# Reshaping a nanobody against ribonuclease P subunit p20

The starting design is a 116-residue nanobody that sits across a largely helical face of its target, human ribonuclease P protein subunit p20. However plausible they look, the structures and binding effects described here are computed, not measured.

Target sequence: MAENREPRGAVEAELDPVEYTLRKRLPSRLPRRPNDIYVNMKTDFKAQLARCQKLLDGGARGQNACSEIYIHGLGLAINRAINIALQLQAGSFGSLQVAANTSTVELVDELEPETDTREPLTRIRNNSAIHIRVFRVTPK

Starting nanobody: QLQLVESGGGLVQAGGSLRLSCTASGSYESMGWFRQGPGKEREFVAYIVSISGKTYYADSVKGRFTISRDNAKNTLYLQMNSLKSEDTAVYYCAAASKDSLNSIVWGKGTRVTVSS

Predicted starting complex, target first:
């Protein structure tokens, strides 16, 4: 059992910002395989698209090509994840297919107290996510 | 206005070779070749991805056909070797448009006839 990761604050409705400092949120256990691509809004769109394409194609002679990749978008990145997948499919002349699933991802914020007299708080919030499998098929 | 212009079709004896060309008026993410034989549905032949240079072939032409691209001339090629009567078809150049509509641009086709 995780010792201090289950504080009473999971259902707490309010925070006192004088007493706490927000520590960076901890994402839930998301896939981290080499063929998992997490889309973000800070990286250039064409650069993320090119990275996905190169994973599917492999090196110059096809070495290390992935037969499938998973494109993940959380929150604001969902629309970008969809657009990347659809552009890969369109440029493949029927040789790539897409399958999308959605989920709710729990994001965990750790709130550190300003004094040693208080316990740390954990706040759980939800975010929407899309997970798009892009995979090779034989073109017709 | 995007256009694809094929050339290089003709009559060739079985076992012979022919090279098709397709000149594009713009840039595309991918380009490829399809063909339609008499009484048949249009079928995939080969394509090449612009950014990676990776090529893909239909099983029926693998080892006999080679797709390539000359970026300086904005021209796609299909080298067809060891031609068979089954390769008789109208060959169409295709390009995946760079616009956000994910559209495919088609050429008007060039006829290839393989005589026995």
């Amino acid at each position: 059992m995780a010792e201090n990761r289950e504080p009473r604050g999971a259902v707490e409705a309010e925070l006192d910002p004088v007493e706490y400092t927000l520590r960076k949120r901890l994402p839930s256990r998301l896939p981290r395989r080499p063929n998992d691509i997490y889309v973000n809004m800070k990286t250039d769109f064409k650069a993320q698209l090119a990275r996905c394409q190169k994973l599917l194609d492999g090196g110059a002679r096809g070495q290390n090509a992935c037969s499938e990749i998973y494109i993940h978008g959380l929150g604001l990145a969902i629309n970008r994840a969809i657009n990347i997948a659809l552009q890969l499919q369109a440029g493949s002349f029927g040789s790539l297919q897409v399958a999308a699933n959605t989920s709710t991802v729990e994001l965990v914020d750790e709130l550190e107290p300003e004094t040693d007299t208080r316990e740390p708080l954990t706040r759980i919030r939800n975010n929407s996510a899309i997970h798009i499998r892009v995979f090779r098929v034989t073109p017709k | 206005q995007l256009q694809l212009v094929e050339s290089g079709g003709g009559l060739v004896q079985a076992g012979g070779s022919l090279r098709l060309s397709c000149t594009a008026s713009g840039s595309y993410e991918s380009m490829g070749w399809f063909r339609q034989g008499p009484g048949k549905e249009r079928e995939f032949v080969a394509y090449i991805v612009s950014i990676s240079g990776k090529t893909y072939y239909a099983d029926s032409v693998k080892g006999r056909f080679t797709i390539s691209r000359d970026n300086a001339k904005n021209t796609l090629y299909l080298q067809m070797n060891s031609l068979k009567s089954e390769d008789t078809a109208v060959y169409y150049c295709a390009a995946a448009s760079k616009d956000s509509l994910n559209s495919i641009v088609w050429g008007k086709g060039t006829r290839v006839t393989v005589s026995s």

Numbering runs sequentially along each chain, without an antibody scheme, and residues are the nanobody's unless marked as the target's. Ser30, Phe34, Tyr47, Ala94 and Ile104 surround target Phe93. Val49 and Ile51 rest against target Gln53, while Ser52 and Tyr56 hydrogen-bond to target Asp57.

## Around target Gly91 and Asp57

Would p.Glu29Ile, replacing a glutamate that only grazes target Leu49 and Gln87, bind better or worse than the starting design?

Better, by prediction, and it becomes the template, the design on which further changes are made. Ile29 settles against target Gly91, and Ile51 and Leu101 reach target Leu49 and Ala90, respectively. This uncharged patch probably suits a hydrocarbon better than a carboxylate.

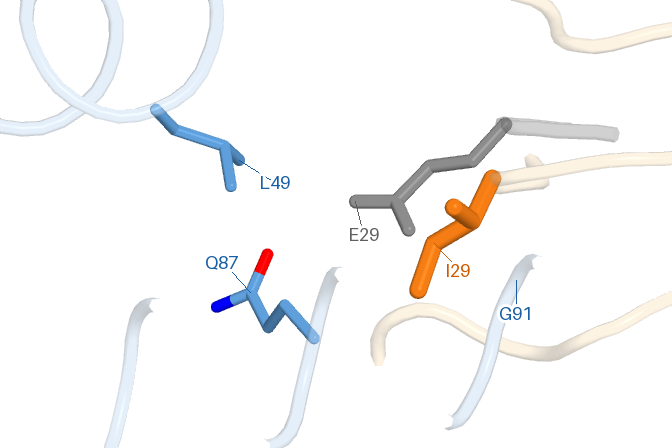
Close-up of p.Glu29Ile, with the old side chain gray, the new one orange, and target Leu49, Gln87 and Gly91 blue. In every panel, a dashed line is a polar contact in that particular model; a bond that most other predictions lack is treated as absent in the text.

Tyr56 hydrogen-bonds to target Asp57 and Arg136. Does p.Tyr56Trp make a better or a worse binder?

A worse one is predicted, so Tyr56 stays. Tryptophan still lies against target Arg136 but makes neither hydrogen bond, which suggests that the tyrosine hydroxyl matters.

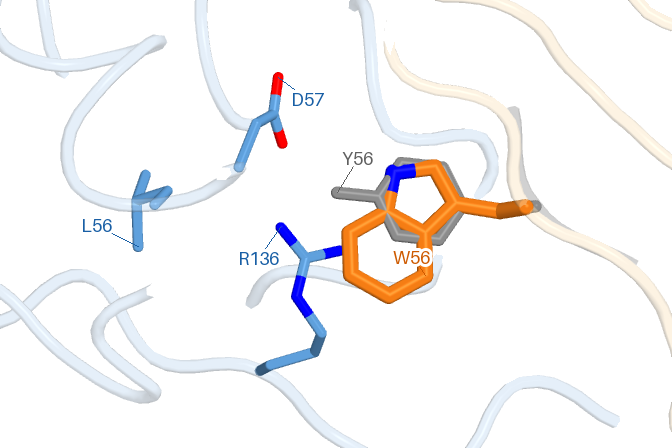
Close-up of p.Tyr56Trp with target Leu56, Asp57 and Arg136.

Ile51 touches target Leu49 and Ala50, Ser52 bonds to target Asp57, and Lys98 has no lasting partner. Does p.Ile51Val + p.Ser52Thr + p.Lys98Leu improve the fit?

Yes, predicted binding improves, and this becomes the template. Val51 meets target Ala50 and Gln53, Thr52 keeps the hydrogen bond while adding target Gln53 and Lys54, and Leu98 leans on target Lys46. Threonine's extra methyl and the removal of a positive charge near a target lysine may both help.

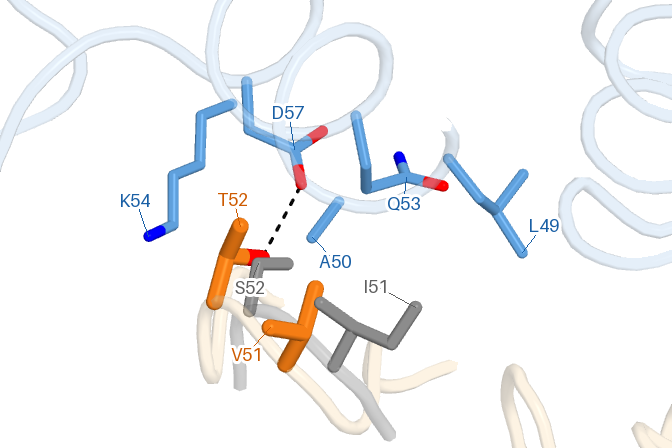
Close-up of p.Ile51Val + p.Ser52Thr with target Ala50, Gln53, Lys54 and Asp57.

## The nanobody's third loop and target Gln87

Asn102 touches target Leu86, while Leu101 and Ser103 make no stable contact. What happens to binding with p.Leu101Ile + p.Asn102Ala + p.Ser103Leu?

It is predicted to stay put, and the template stands. Ile101 fits against target Asn83, Leu86 and Gln87, but Ala102 only brushes target Ala90 and Leu103 finds no partner. Gains and losses may cancel.

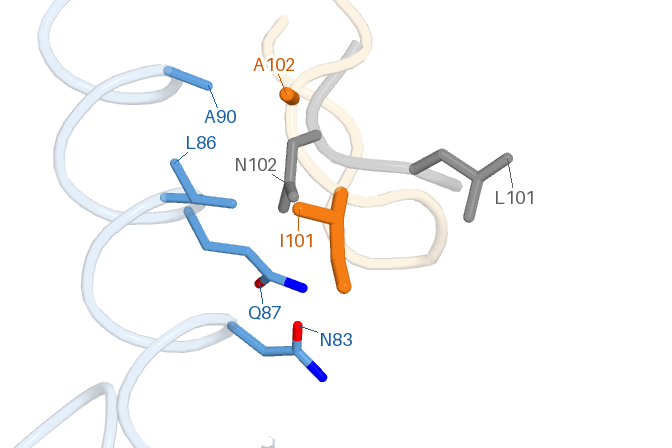
Close-up of p.Leu101Ile + p.Asn102Ala with target Asn83, Leu86, Gln87 and Ala90.

Of Ser97, Leu101 and Asn102, only the last holds a contact, with target Leu86. Does p.Ser97Asp + p.Leu101Ile + p.Asn102Gly gain or lose affinity?

It gains predicted affinity and becomes the template. Ile101 sits as in the previous design, but Asp97, Leu98 and Gly102 now form backbone hydrogen bonds with target Gln87. Glycine's flexibility may let the loop close around that residue, though Asp97 could also contribute.

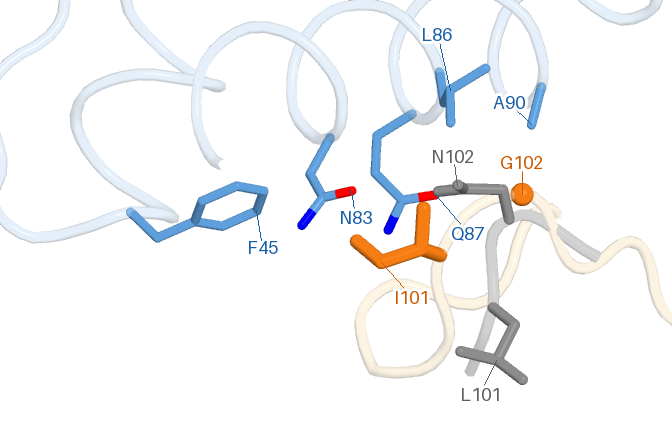
Close-up of p.Leu101Ile + p.Asn102Gly with target Asn83, Leu86, Gln87 and Ala90.

## Along the helix bearing target Gln53

Val49 and Thr52 share target Gln53, and Ile101 spans target Asn83, Leu86 and Gln87. Would p.Val49Thr + p.Thr52Ser + p.Ile101Phe bind better or worse than the template?

Worse, by prediction, so it is set aside. Thr49 and Ser52 both hydrogen-bond to target Asp57, but Phe101 keeps only target Asn83, and two backbone bonds to target Gln87 disappear. The bulky ring may unseat the loop.

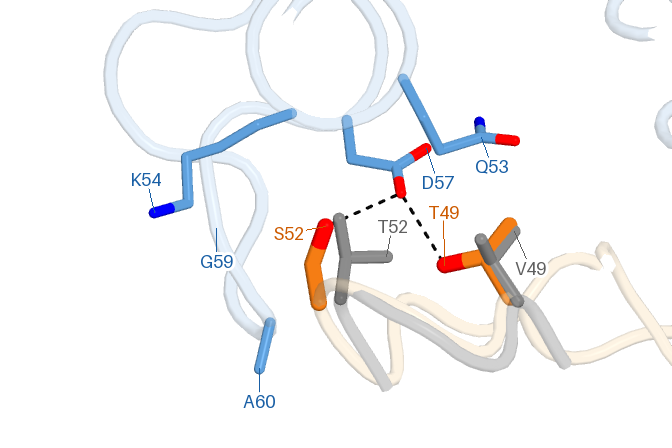
Close-up of p.Val49Thr + p.Thr52Ser with target Gln53, Lys54, Asp57 and Gly59.

Val51 touches target Ala50 and Gln53, Thr52 bonds to target Asp57, and Leu98 engages target Lys46 and Gln87. Is p.Val51Leu + p.Thr52Gln + p.Leu98Ser a better or a worse binder?

A far worse one is predicted, and the template stays. Leu51 keeps valine's partners, but Gln52 touches only target Lys54 and Ser98 loses contact. Glutamine may be too long to reproduce threonine's hydrogen bond.

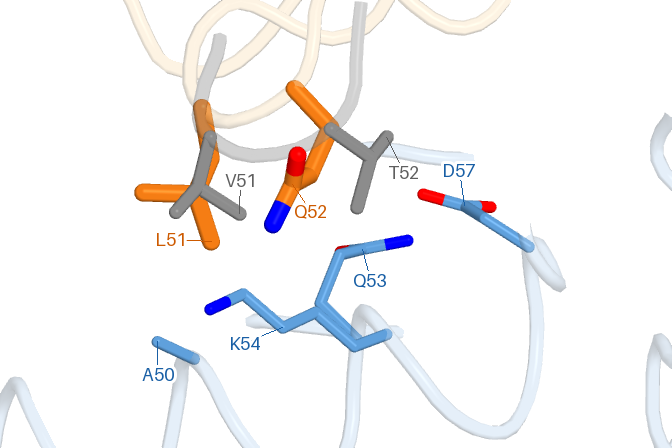
Close-up of p.Val51Leu + p.Thr52Gln with target Ala50, Gln53, Lys54 and Asp57.

## Target Phe93 and the patch near target Leu49

Tyr47 covers target Ser92 and Phe93 and hydrogen-bonds to target Ser95 and Arg136. Does p.Tyr47Thr improve complementarity?

No, predicted binding worsens, so Tyr47 remains. Threonine retains only target Phe93, and Tyr56 also loses its bond to target Arg136. The long ring apparently places its hydroxyl in a shared polar network.

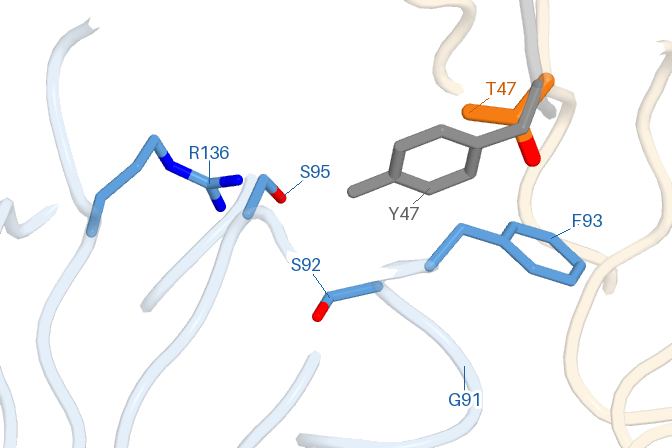
Close-up of p.Tyr47Thr with target Ser92, Phe93, Ser95 and Arg136.

Ile29 rests on target Leu49 and Gln87, Lys54 on target Asp57, and Ile101 on target Asn83, Leu86 and Gln87. What happens to binding with p.Ile29Tyr + p.Lys54Gly + p.Ile101Phe?

It is predicted to fall sharply, and the changes are dropped. Tyr29 hydrogen-bonds to target Gln53, Gly54 loses contact, and Phe101 shifts to target Phe45 and Asn83. Once again phenylalanine gives up target Leu86 and Gln87, a plausible part of the cost.

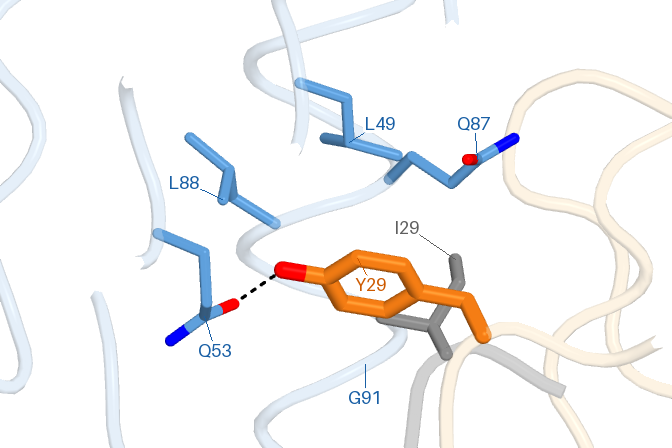
Close-up of p.Ile29Tyr with target Leu49, Gln53, Gln87 and Gly91.

Does p.Ala95Phe, enlarging a residue that just skims target Phe93, gain or lose affinity?

It loses predicted affinity, so Ala95 stays. The ring finds no stable target partner, while Ala96 leaves target Ala90 and Gly102 loses its bond to target Gln87. Bulk here probably distorts the loop.

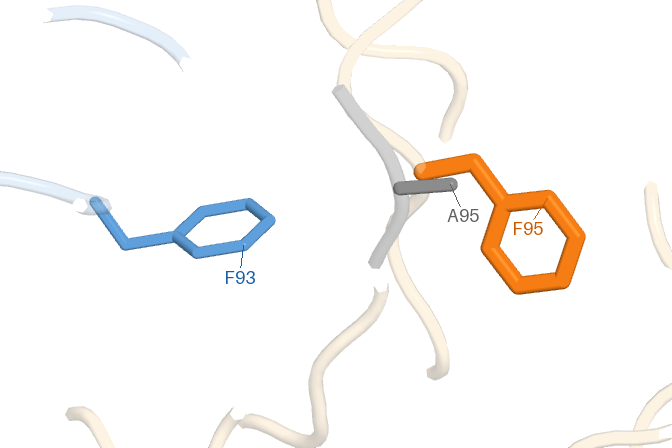
Close-up of p.Ala95Phe with target Phe93.

Ile29 touches target Leu49 and Gln87, Lys54 target Asp57, and Leu98 target Lys46 and Gln87. Would p.Ile29Tyr + p.Lys54Gly + p.Leu98Ser bind better or worse?

Neither; predicted binding is about the same, and the template is kept. Tyr29 spreads over target Leu49, Gln53, Gln87 and Gly91, perhaps offsetting the faint contacts of Gly54 and Ser98. This result points toward Phe101 in the earlier Tyr29 design, and toward Leu51 or Gln52 in the earlier Ser98 design, as the likelier liabilities.

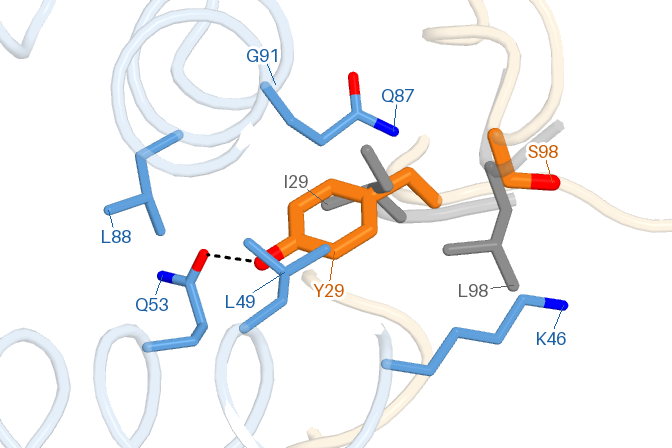
Close-up of p.Ile29Tyr + p.Leu98Ser with target Lys46, Leu49, Gln53 and Gln87.

## Across target Gln87, Phe93 and Asp57

Gly102 makes a backbone bond to target Gln87, which Ser100 and Ser103 scarcely reach. Does p.Ser100Lys + p.Gly102Pro + p.Ser103Asn make a better or a worse binder?

A worse one is predicted, and it is not kept. Pro102 presses on target Leu86 and Gln87 without the hydrogen bond, while Lys100 and Asn103 stay unengaged. Proline's rigid backbone, which lacks an amide hydrogen, probably suits this loop poorly.

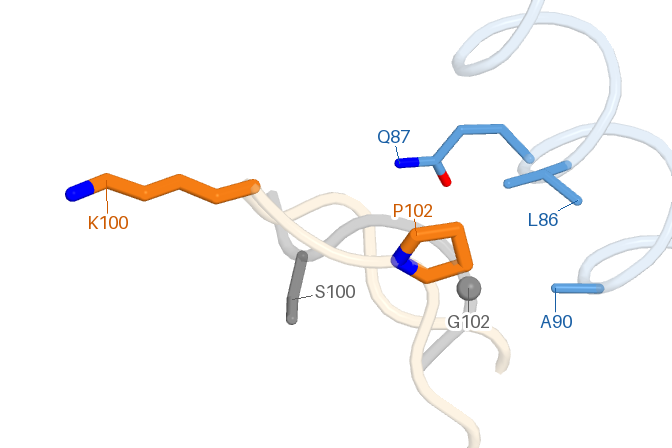
Close-up of p.Ser100Lys + p.Gly102Pro with target Leu86, Gln87 and Ala90.

Met31 grazes target Phe93, Tyr47 bonds to target Ser95 and Arg136, and Thr52 to target Asp57. Does p.Met31Trp + p.Tyr47Lys + p.Thr52His improve the fit?

No, modelled binding worsens, and the template stands. Trp31 remains peripheral, His52 keeps the bond to target Asp57, and Lys47 bonds to the backbone of target Ser92. Positions 47 and 56 both lose target Arg136, possibly because lysine lacks the hydroxyl and brings a like charge.

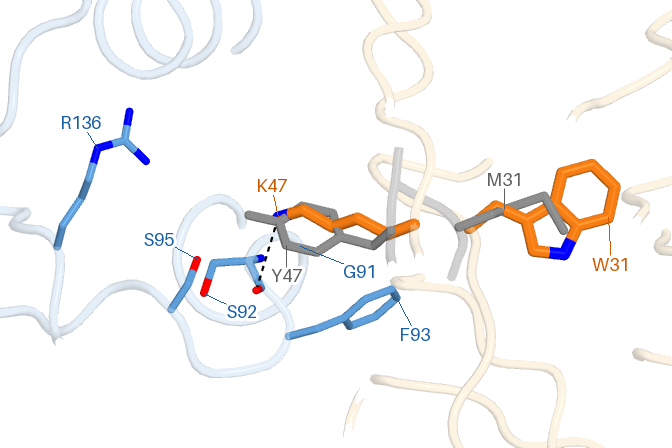
Close-up of p.Met31Trp + p.Tyr47Lys with target Ser92, Phe93, Ser95 and Arg136.

What happens to binding when p.Ile29Val trims the side chain lying on target Leu49 and Gln87?

It is expected to stay about level, and Ile29 is retained. Valine only brushes those residues, and Tyr47 loses its bond to target Arg136. Close packing at position 29 may matter less than being rid of glutamate.

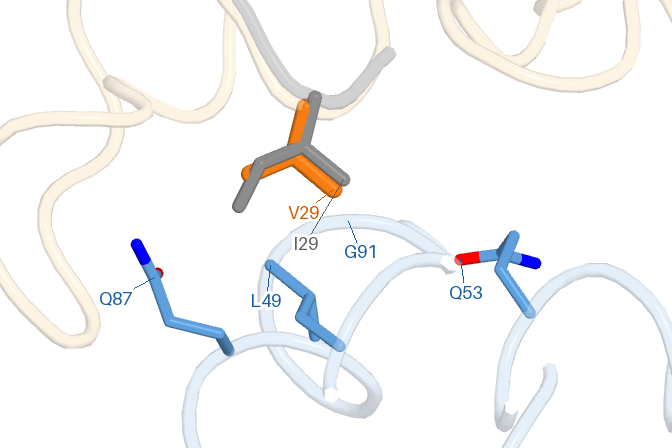
Close-up of p.Ile29Val with target Leu49, Gln53, Gln87 and Gly91.

Thr52 bonds to target Asp57, and Leu98 and Gly102 to target Gln87. Does p.Thr52Asp + p.Leu98Thr + p.Gly102Gln gain or lose affinity?

It loses a great deal of predicted affinity and is discarded. Asp52 puts a negative charge beside target Asp57. Thr98 keeps its backbone bond, but Gln102 and Asp97 lose theirs, so repulsion and a disturbed loop may both contribute.

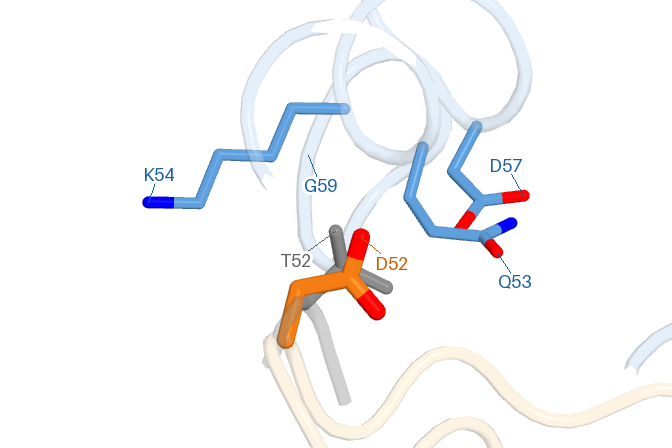
Close-up of p.Thr52Asp with target Gln53, Lys54 and Asp57.

Ile101 covers target Asn83, Leu86 and Gln87, the last also bonded by Gly102 and grazed by Ser103. Would p.Ile101Ser + p.Gly102Met + p.Ser103His bind better or worse?

Worse, by prediction, leaving the template in place. Ser101 hardly reaches the target, His103 has no partner, and Met102 trades the hydrogen bond for contact with target Leu86 and Gln87. That seems too little to replace isoleucine's packing and the lost bonding.

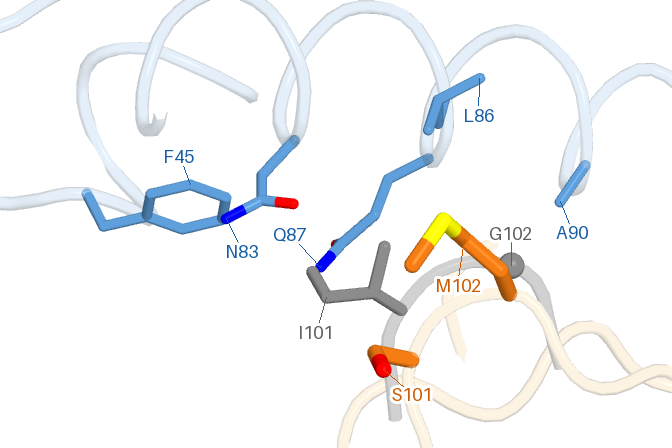
Close-up of p.Ile101Ser + p.Gly102Met with target Asn83, Leu86 and Gln87.

Does p.Met31Ile, at a residue in only glancing contact with target Phe93, make a better or a worse binder?

Neither; predicted binding stays comparable, and Met31 remains. Isoleucine is just as peripheral. Some contacts elsewhere fade, including Ala94 with target Phe93, and it is unclear why that costs so little.

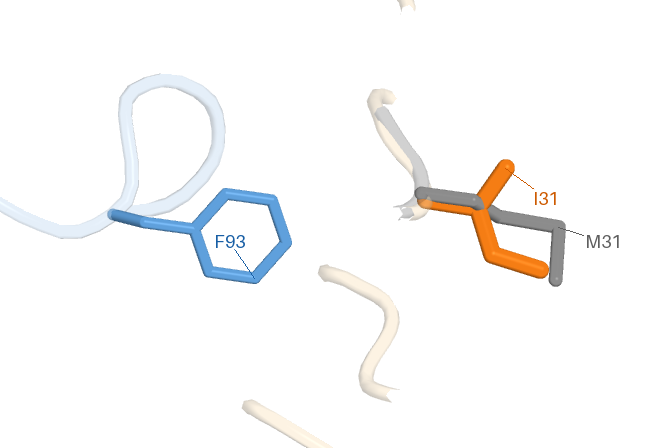
Close-up of p.Met31Ile with target Phe93.

## The whole interface

The best design carries p.Glu29Ile + p.Ile51Val + p.Ser52Thr + p.Ser97Asp + p.Lys98Leu + p.Leu101Ile + p.Asn102Gly. It is predicted to bind far better than the start, with a confidently modelled interface.

Final nanobody: QLQLVESGGGLVQAGGSLRLSCTASGSYISMGWFRQGPGKEREFVAYIVSVTGKTYYADSVKGRFTISRDNAKNTLYLQMNSLKSEDTAVYYCAAADLDSIGSIVWGKGTRVTVSS

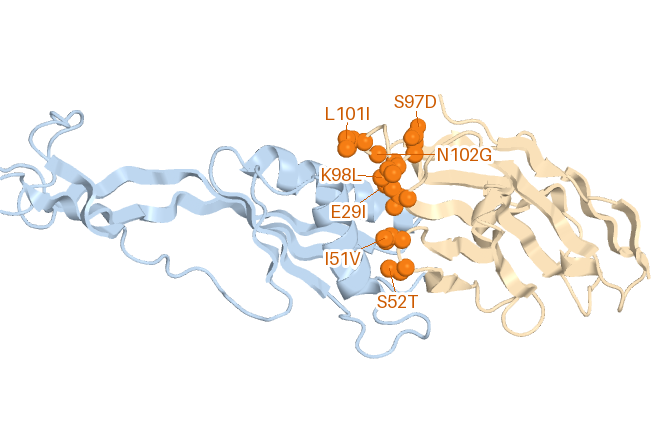
The final complex, with the target pale blue, the nanobody pale orange, and side chains that differ from the start as orange spheres.

The predictions favor a largely nonpolar enclosure for target Phe93, with tyrosines at positions 47 and 56 supplying hydrogen bonds around target Arg136. They favor an uncharged, hydrophobic residue at 29, and compact Val51 beside Thr52, whose hydroxyl suits target Asp57. In the third loop they favor Ile101 with Gly102, alongside Asp97 and Leu98, a combination that lets the backbone bond to target Gln87 while Asp99 pairs with target Lys46.

They argue against replacing either tyrosine or adding a ring at 95. Less directly, since these changes come in groups, they disfavor an acidic or long side chain at 52, phenylalanine or serine at 101, and larger residues in place of Gly102.